# Changing a minibinder against a flavodoxin domain

Methionine is the most distinctive residue of this site, recurring among aromatic and charged neighbours on a flavodoxin domain-containing protein from Bacillota. Nothing here comes from a binding experiment: structures and outcomes alike are computed.

Target sequence: MFTAVVYNSCTGSCKKYAELIAEQLGINAVEFGKAKGLGDGKVVYVGWLFAGKIMGLDKAFDMYDIGAVCQVGMGAVNEDSERIGREKNGIKPEMPLFCLQGGFDLKKLPLHYRLMMTLMNKNIAKRLNEKGELNEQEKATLKMAETGCGEPASWCVDDVVAWCKEH

Starting binder, a helical miniprotein of 79 residues: SDKEKAKKALEELEKALEEKKEDEAVIQNAHKFFEDLIDAIKNGLSVEEVEKLINEFDEIVAEYASPEKQVNFYLNLVA

Here is the predicted structure of the unmutated complex.
Amino acid sequence: MFTAVVYNSCTGSCKKYAELIAEQLGINAVEFGKAKGLGDGKVVYVGWLFAGKIMGLDKAFDMYDIGAVCQVGMGAVNEDSERIGREKNGIKPEMPLFCLQGGFDLKKLPLHYRLMMTLMNKNIAKRLNEKGELNEQEKATLKMAETGCGEPASWCVDDVVAWCKEH
Amino acid sequence: SDKEKAKKALEELEKALEEKKEDEAVIQNAHKFFEDLIDAIKNGLSVEEVEKLINEFDEIVAEYASPEKQVNFYLNLVA
């Protein structure tokens, strides 16, 4: 039985997903650094991605009984996302990993990540403009790179909620 | 140094792309580059040097990766 959703949010997407999951499960969403006293129930961990790494995950495994992991990335979620995430983060096959599309807000990134992404966005926009015809995710990514912010097309949590209700 | 680690990661990325290795190996090298770059930034690497390394990454991707793969690398790294 799941008793909390613990989130590690940078630009707000993890918090929003955690609140949506928690609402549908009838449990609390709690910020990772403020999750004191949750003690003895299974939790869903929702963490932001950097270079494939789910930030804070190792420490979260030390602190909580994690029964499901959600990774939130600003890039496209595709057929490879789960495999890459499992390999990069050492996630065992019995642990479910859910890949969620996050938003982006350059101004909310920690300083060092903001510098890197400011410079990267120039190249992202250049390459997308050179491709020609873009699909909907690519159009959203281009807008994100040009404006410094963006939102995912949807905030769907159905799969993680269904898992948590069955386990 | 963290700068030297980032440069080595770029060399491995270029080699993997030139040898047409599997996408996973290429992605792992790209991830390593960004990990080492963020560490270098945290340890004081100048904006000018960061921009140089990011542009070197872009030039490698542009030379060796197909246009579709170029976009996919960036889409998978924005997270």

Each mutant is built on the working design, the best binder so far, and compared with it. All changes are in the binder.

## 1. K42Q, V50I, Y74R

Q: Binder K42 (helix 2) touches target H112, V50 (helix 3) touches target L119, and Y74 (helix 4) lies against target M120, N123, I124 and R127. How do K42Q, V50I and Y74R alter predicted recognition?

A: Predicted recognition is about the same, and the working design stays. Q42 still meets target H112, and I50 adds target L115. R74 keeps only target I124 and brings its positive charge near target R127. Gains and losses may cancel.

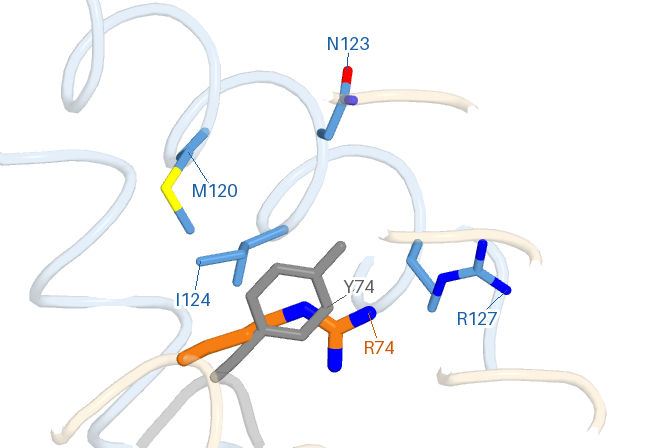
Y74R with target M120, N123, I124 and R127, showing the old side chain in gray, the new in orange and target residues in blue. Only one of the repeated predictions is pictured each time, with dashes for its possible hydrogen bonds; some don't hold up in repeat predictions, and the text doesn't count them.

## 2. I27K, E35Q, N55W

Q: In binder helix 2, I27 rests on target I84 and E35 forms a salt bridge with target K88. N55 (helix 3) grazes target N123. Can I order I27K, E35Q and N55W without expecting to lose binding?

A: No, predicted binding drops. K27 hardly reaches target I84, Q35 touches target A51 but loses the salt bridge, and W55 finds no lasting partner. Losing both a hydrophobic contact and a charge pair plausibly explains it.

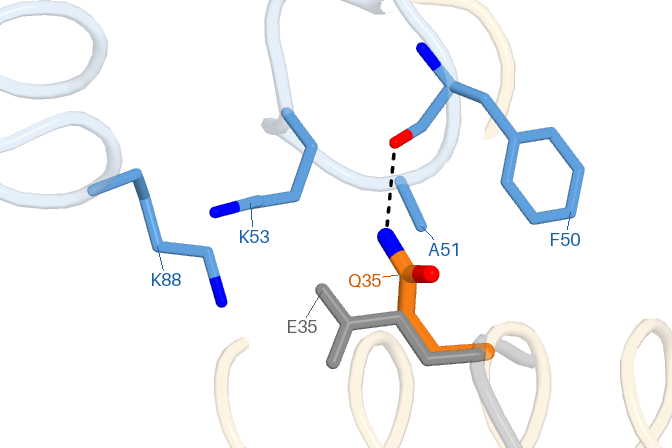
E35Q with target F50, A51, K53 and K88.

## 3. I27M, Q28Y, I41N

Q: Along binder helix 2, I27 meets target I84, Q28 hydrogen-bonds to target E87, and I41 sits against target H112 and L115. What do I27M, Q28Y and I41N do to predicted affinity?

A: They reduce it sharply. M27 only brushes target I84, and Y28 holds no contact. N41 hydrogen-bonds to target H112 and touches target M116. A polar amide may suit this greasy patch poorly, though any of the changes could be responsible.

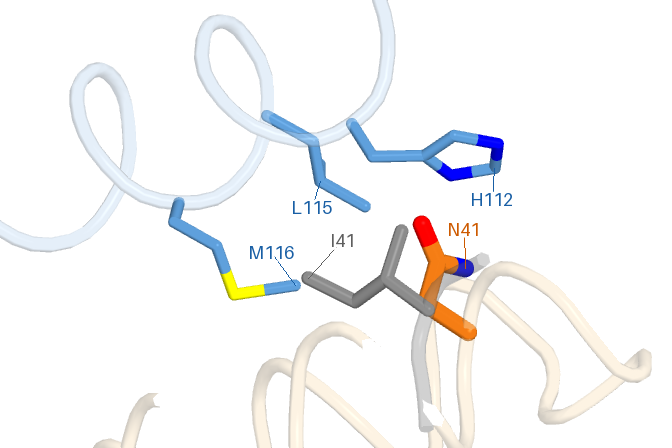
I41N with target H112, L115 and M116.

## 4. L37D, K42E, A79S

Q: Binder L37 and K42 (helix 2) touch target M116 and H112 respectively, while the terminal A79 skims target L49 and G73 to G75. Is it true that L37D, K42E and A79S would leave predicted binding unaffected?

A: No, predicted binding falls steeply. The mutant has no reliable placement on the target, so its contacts cannot be read. One suspect is D37, since burying a carboxylate against methionine is usually costly.

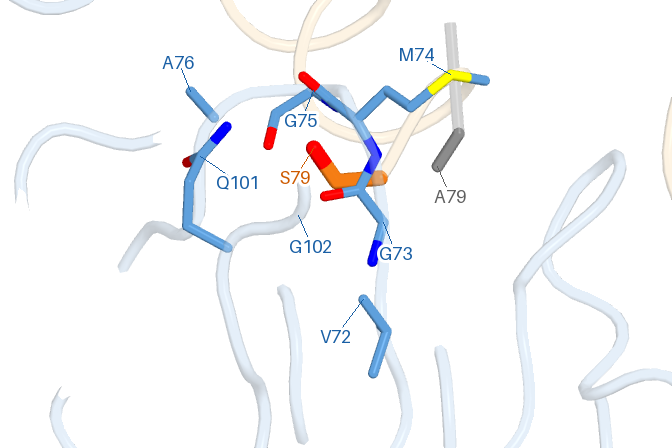
A79S, laid onto the working design's pose, with target V72, G73, M74, G75, A76, Q101 and G102.

## 5. E35N, E51I, D58P

Q: Binder E35 pairs with target K88. In helix 3, E51 leans on target L119, and D58 touches target N123 and forms a salt bridge with target R127. How do E35N, E51I and D58P affect modelled recognition?

A: It worsens greatly, and no trustworthy arrangement of the complex emerges. The changes remove the acidic partners of both salt bridges, and proline may also distort helix 3.

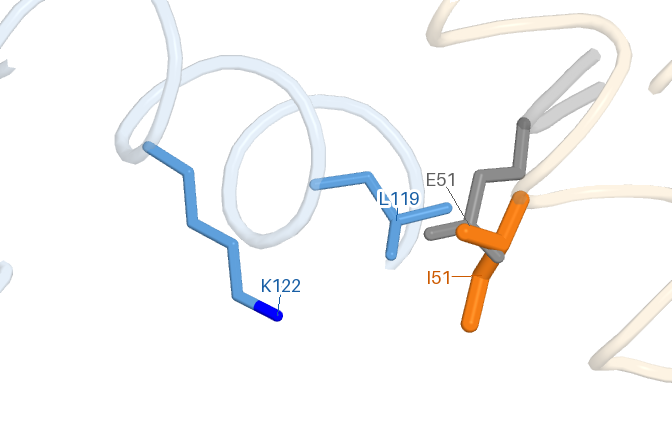
E51I with target L119 and K122.

## 6. E35V, A62M, V78H

Q: Binder E35 pairs with target K88, A62 (helix 3) just reaches target R127, and V78, in the tail loop, nestles against target M74, M117 and I124. Can I order E35V, A62M and V78H and expect binding to hold?

A: No, predicted binding drops a long way. V35 keeps no contact, M62 lies on target R127, and H78 meets target M74, F104 and M117. The binder shifts, losing the links from its E24 to target R83 and its H31 to target A51. A loosened helix 2 and a polar ring in a hydrophobic pocket may both contribute.

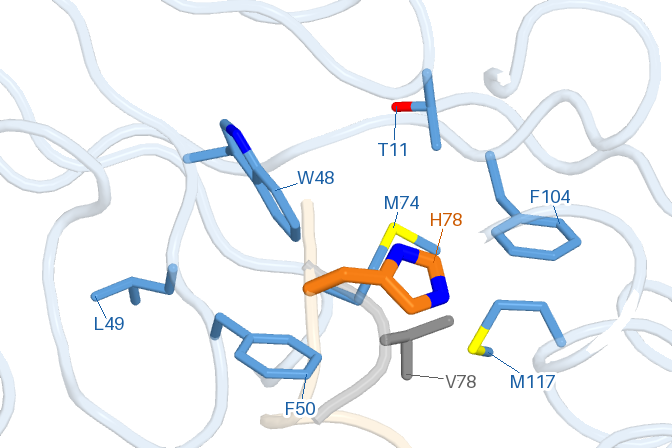
V78H, with the old binder laid onto the new pose, beside target T11, W48, L49, F50, M74, F104 and M117.

## 7. I41H, N55T, L75F

Q: Binder I41 touches target H112 and L115, N55 grazes target N123, and L75 (helix 4) contacts target A76 and T141. What do I41H, N55T and L75F do to computed affinity?

A: They lower it greatly. H41 keeps its neighbours and adds target M116, which binder F34 no longer touches. T55 has no stable contact, and F75 retains only target T141. These modest differences do not explain so large a drop.

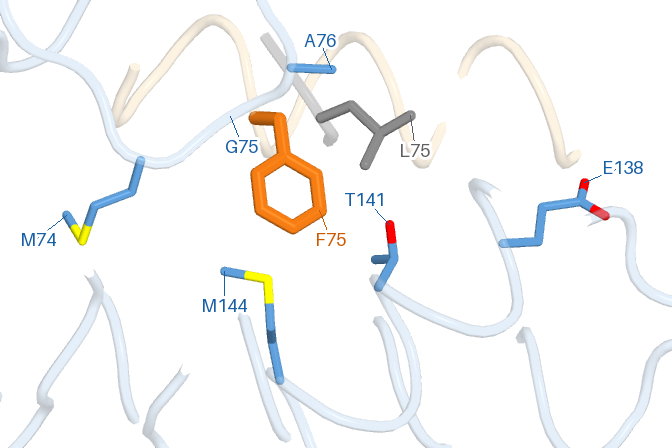
L75F with target M74, G75, A76, E138, T141 and M144.

## 8. H31E

Q: Binder H31 (helix 2) rests on target A51 and hydrogen-bonds to its backbone. Would H31E leave predicted binding unaffected?

A: No, predicted binding drops sharply. E31 forms a salt bridge with target K88 but gives up both interactions with target A51. An exposed charge pair probably cannot replace a ring fitted against the target's backbone.

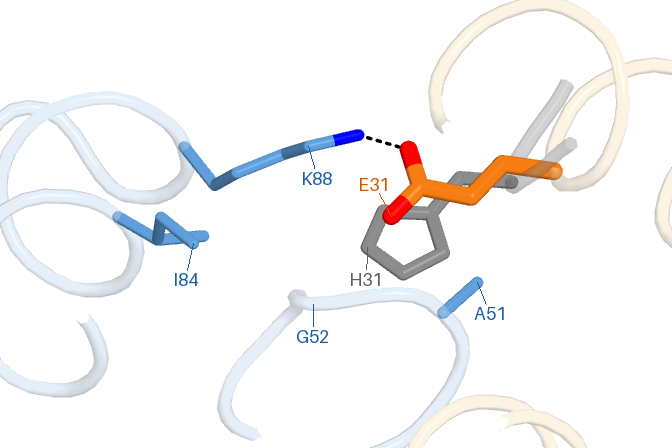
H31E with target A51, G52, I84 and K88.

## 9. E35D

Q: Binder E35 reaches from helix 2 to pair with target K88. How does E35D alter predicted recognition?

A: It worsens. D35 still forms the salt bridge, so the contacts offer no clear explanation. Aspartate is shorter and less comfortable in a helix, and either trait might matter.

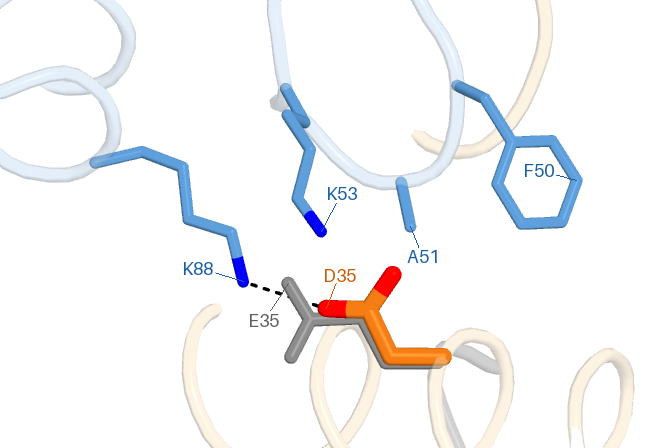
E35D with target F50, A51, K53 and K88.

## 10. K42E

Q: Binder K42 lies against target H112. Can I order K42E with no expected loss of binding?

A: No, predicted binding falls heavily, although E42 keeps the contact and adds a hydrogen bond to target H112. The contacts do not account for this. Since mutant 1 holds level with neutral Q42, gaining a negative charge may matter more than losing a positive one.

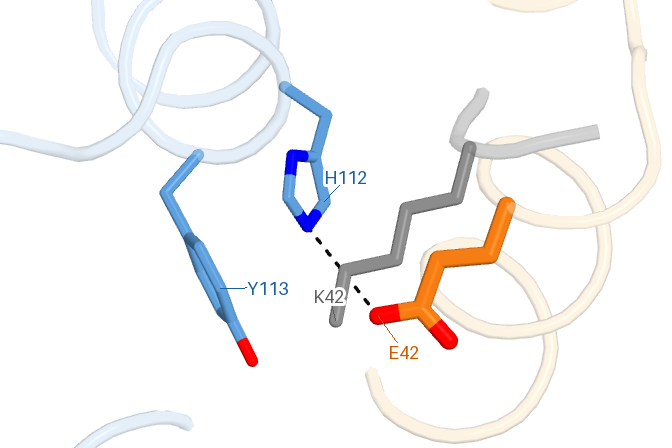
K42E with target H112 and Y113.

## 11. F34R, K42H, V78I

Q: Binder F34 (helix 2) covers target M116 and M120, K42 touches target H112, and V78 meets target M74, M117 and I124. What do F34R, K42H and V78I do to predicted affinity?

A: They reduce it severely, leaving no dependable binding position. Putting charged arginine against methionines is a likely cause, but this mutant cannot separate the changes.

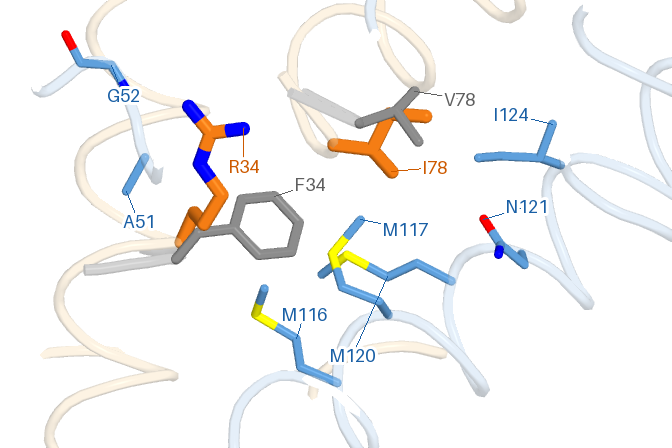
V78I and F34R with target A51, G52, M116, M117, M120, N121 and I124.

## 12. D58F

Q: Binder D58 (helix 3) touches target N123 and pairs with target R127. Is it true that D58F would leave predicted binding unaffected?

A: No, predicted binding rises, and this mutant becomes the working design. F58 spreads across target M120, N123, I124 and R127, while binder N55 now hydrogen-bonds to that arginine. Covering nonpolar surface with a ring seems to be worth more than the lost salt bridge.

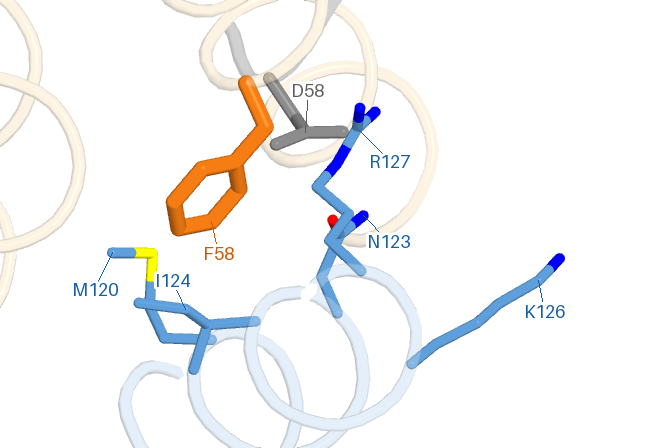
D58F with target M120, N123, I124, K126 and R127.

## 13. H31E

Q: In the design carrying F58, binder H31 still touches target A51 and bonds to its backbone. How does H31E alter modelled recognition here?

A: It worsens greatly again. E31 pairs with target K88, while binder E35 loses that partner. Binder E24 and I27 also let go of target R83 and I84. The histidine appears to help seat this stretch of helix 2.

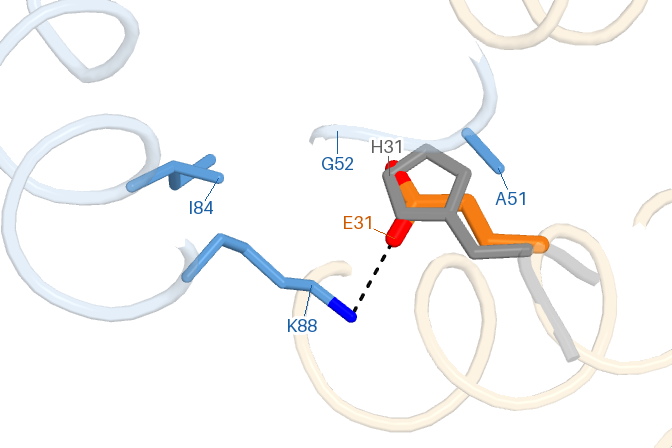
H31E with target A51, G52, I84 and K88.

## 14. L77I

Q: Binder L77 (helix 4) touches target A51, M117 and M120, and its backbone hydrogen-bonds to that of the alanine. Can I order L77I and expect to keep binding?

A: Yes, predicted binding holds about steady, though the working design is not replaced. I77 keeps the backbone bond and target M117 but loses its other side-chain contacts. Preserving the bond and a hydrophobic side chain may be enough.

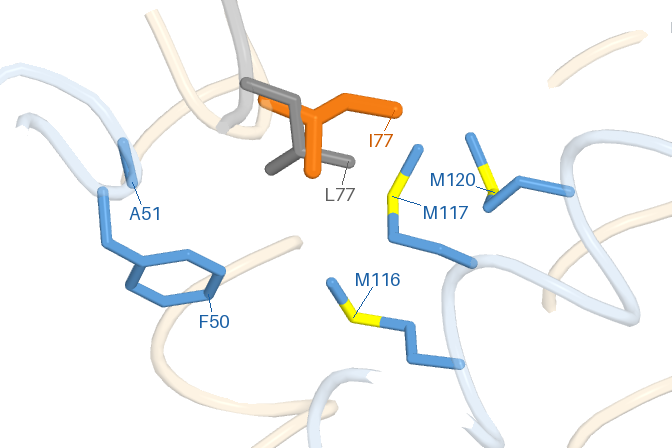
L77I with target F50, A51, M116, M117 and M120.

## 15. E11K, L77I, V78F

Q: Binder E11 (helix 1) has no lasting target contact, and L77 meets target A51, M117 and M120. V78 now touches target W48, F50 and M117, with a backbone bond to target M74. What do E11K, L77I and V78F do to predicted affinity?

A: They raise it, and all three are kept. K11 stays clear of the target, while I77 touches target F50, M117 and M120. Both backbone bonds survive, and F78 adds side-chain contact with target M74, F104 and L109. Fuller occupation of this hydrophobic pocket is the likeliest reason, as L77I alone makes little difference, but V78F is never tested alone.

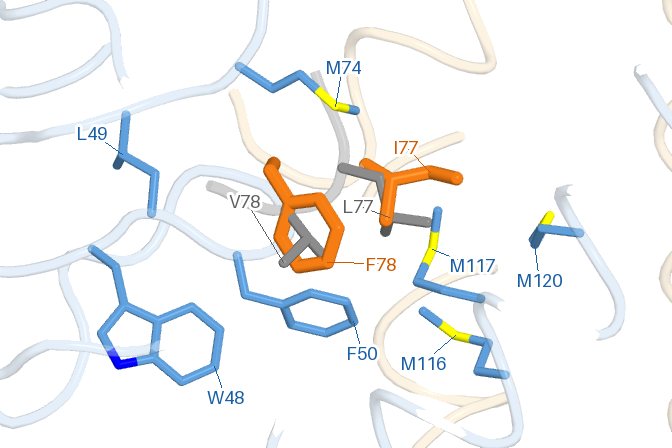
V78F and L77I with target W48, L49, F50, M74, M116, M117 and M120.

## The resulting design

Mutant 15 is the best overall. It carries E11K, D58F, L77I and V78F, and is predicted to bind far better than the start, with a confidently modelled interface.

Final sequence: SDKEKAKKALKELEKALEEKKEDEAVIQNAHKFFEDLIDAIKNGLSVEEVEKLINEFFEIVAEYASPEKQVNFYLNIFA

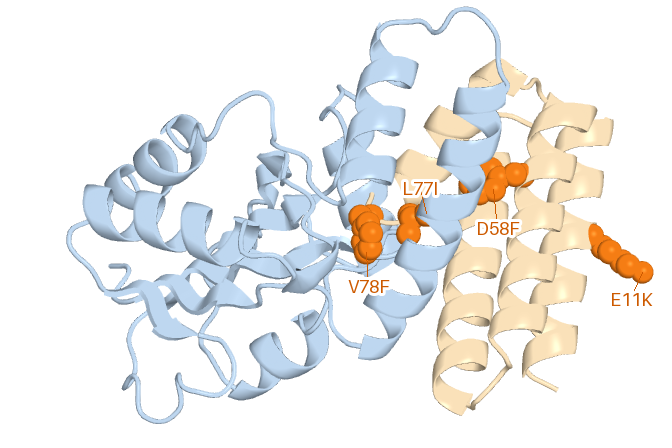
The whole final complex, with the target pale blue, the binder pale orange and side chains that differ from the start as orange spheres.

## What this target wants

The predictions favor hydrophobic coverage of the target's methionine-rich helix and the adjoining pocket. Phenylalanine suits binder position 58, over target M120 and I124, and probably position 78, among target W48, F50 and F104. Binder F34, L37, I38, I41 and I54 supply further nonpolar contact, and position 77 accepts leucine or isoleucine.

On the polar side, they favor histidine at binder position 31, against the backbone of target A51, and glutamate over aspartate at 35, facing target K88. The best design also retains backbone bonds from binder residues 77 and 78 to target A51 and M74.

They argue against glutamate at binder positions 31 and 42, even when it gains a salt bridge or hydrogen bond. On weaker evidence from combined changes, they also disfavor polar or charged side chains at 34, 37, 41 and 78, and proline in helix 3.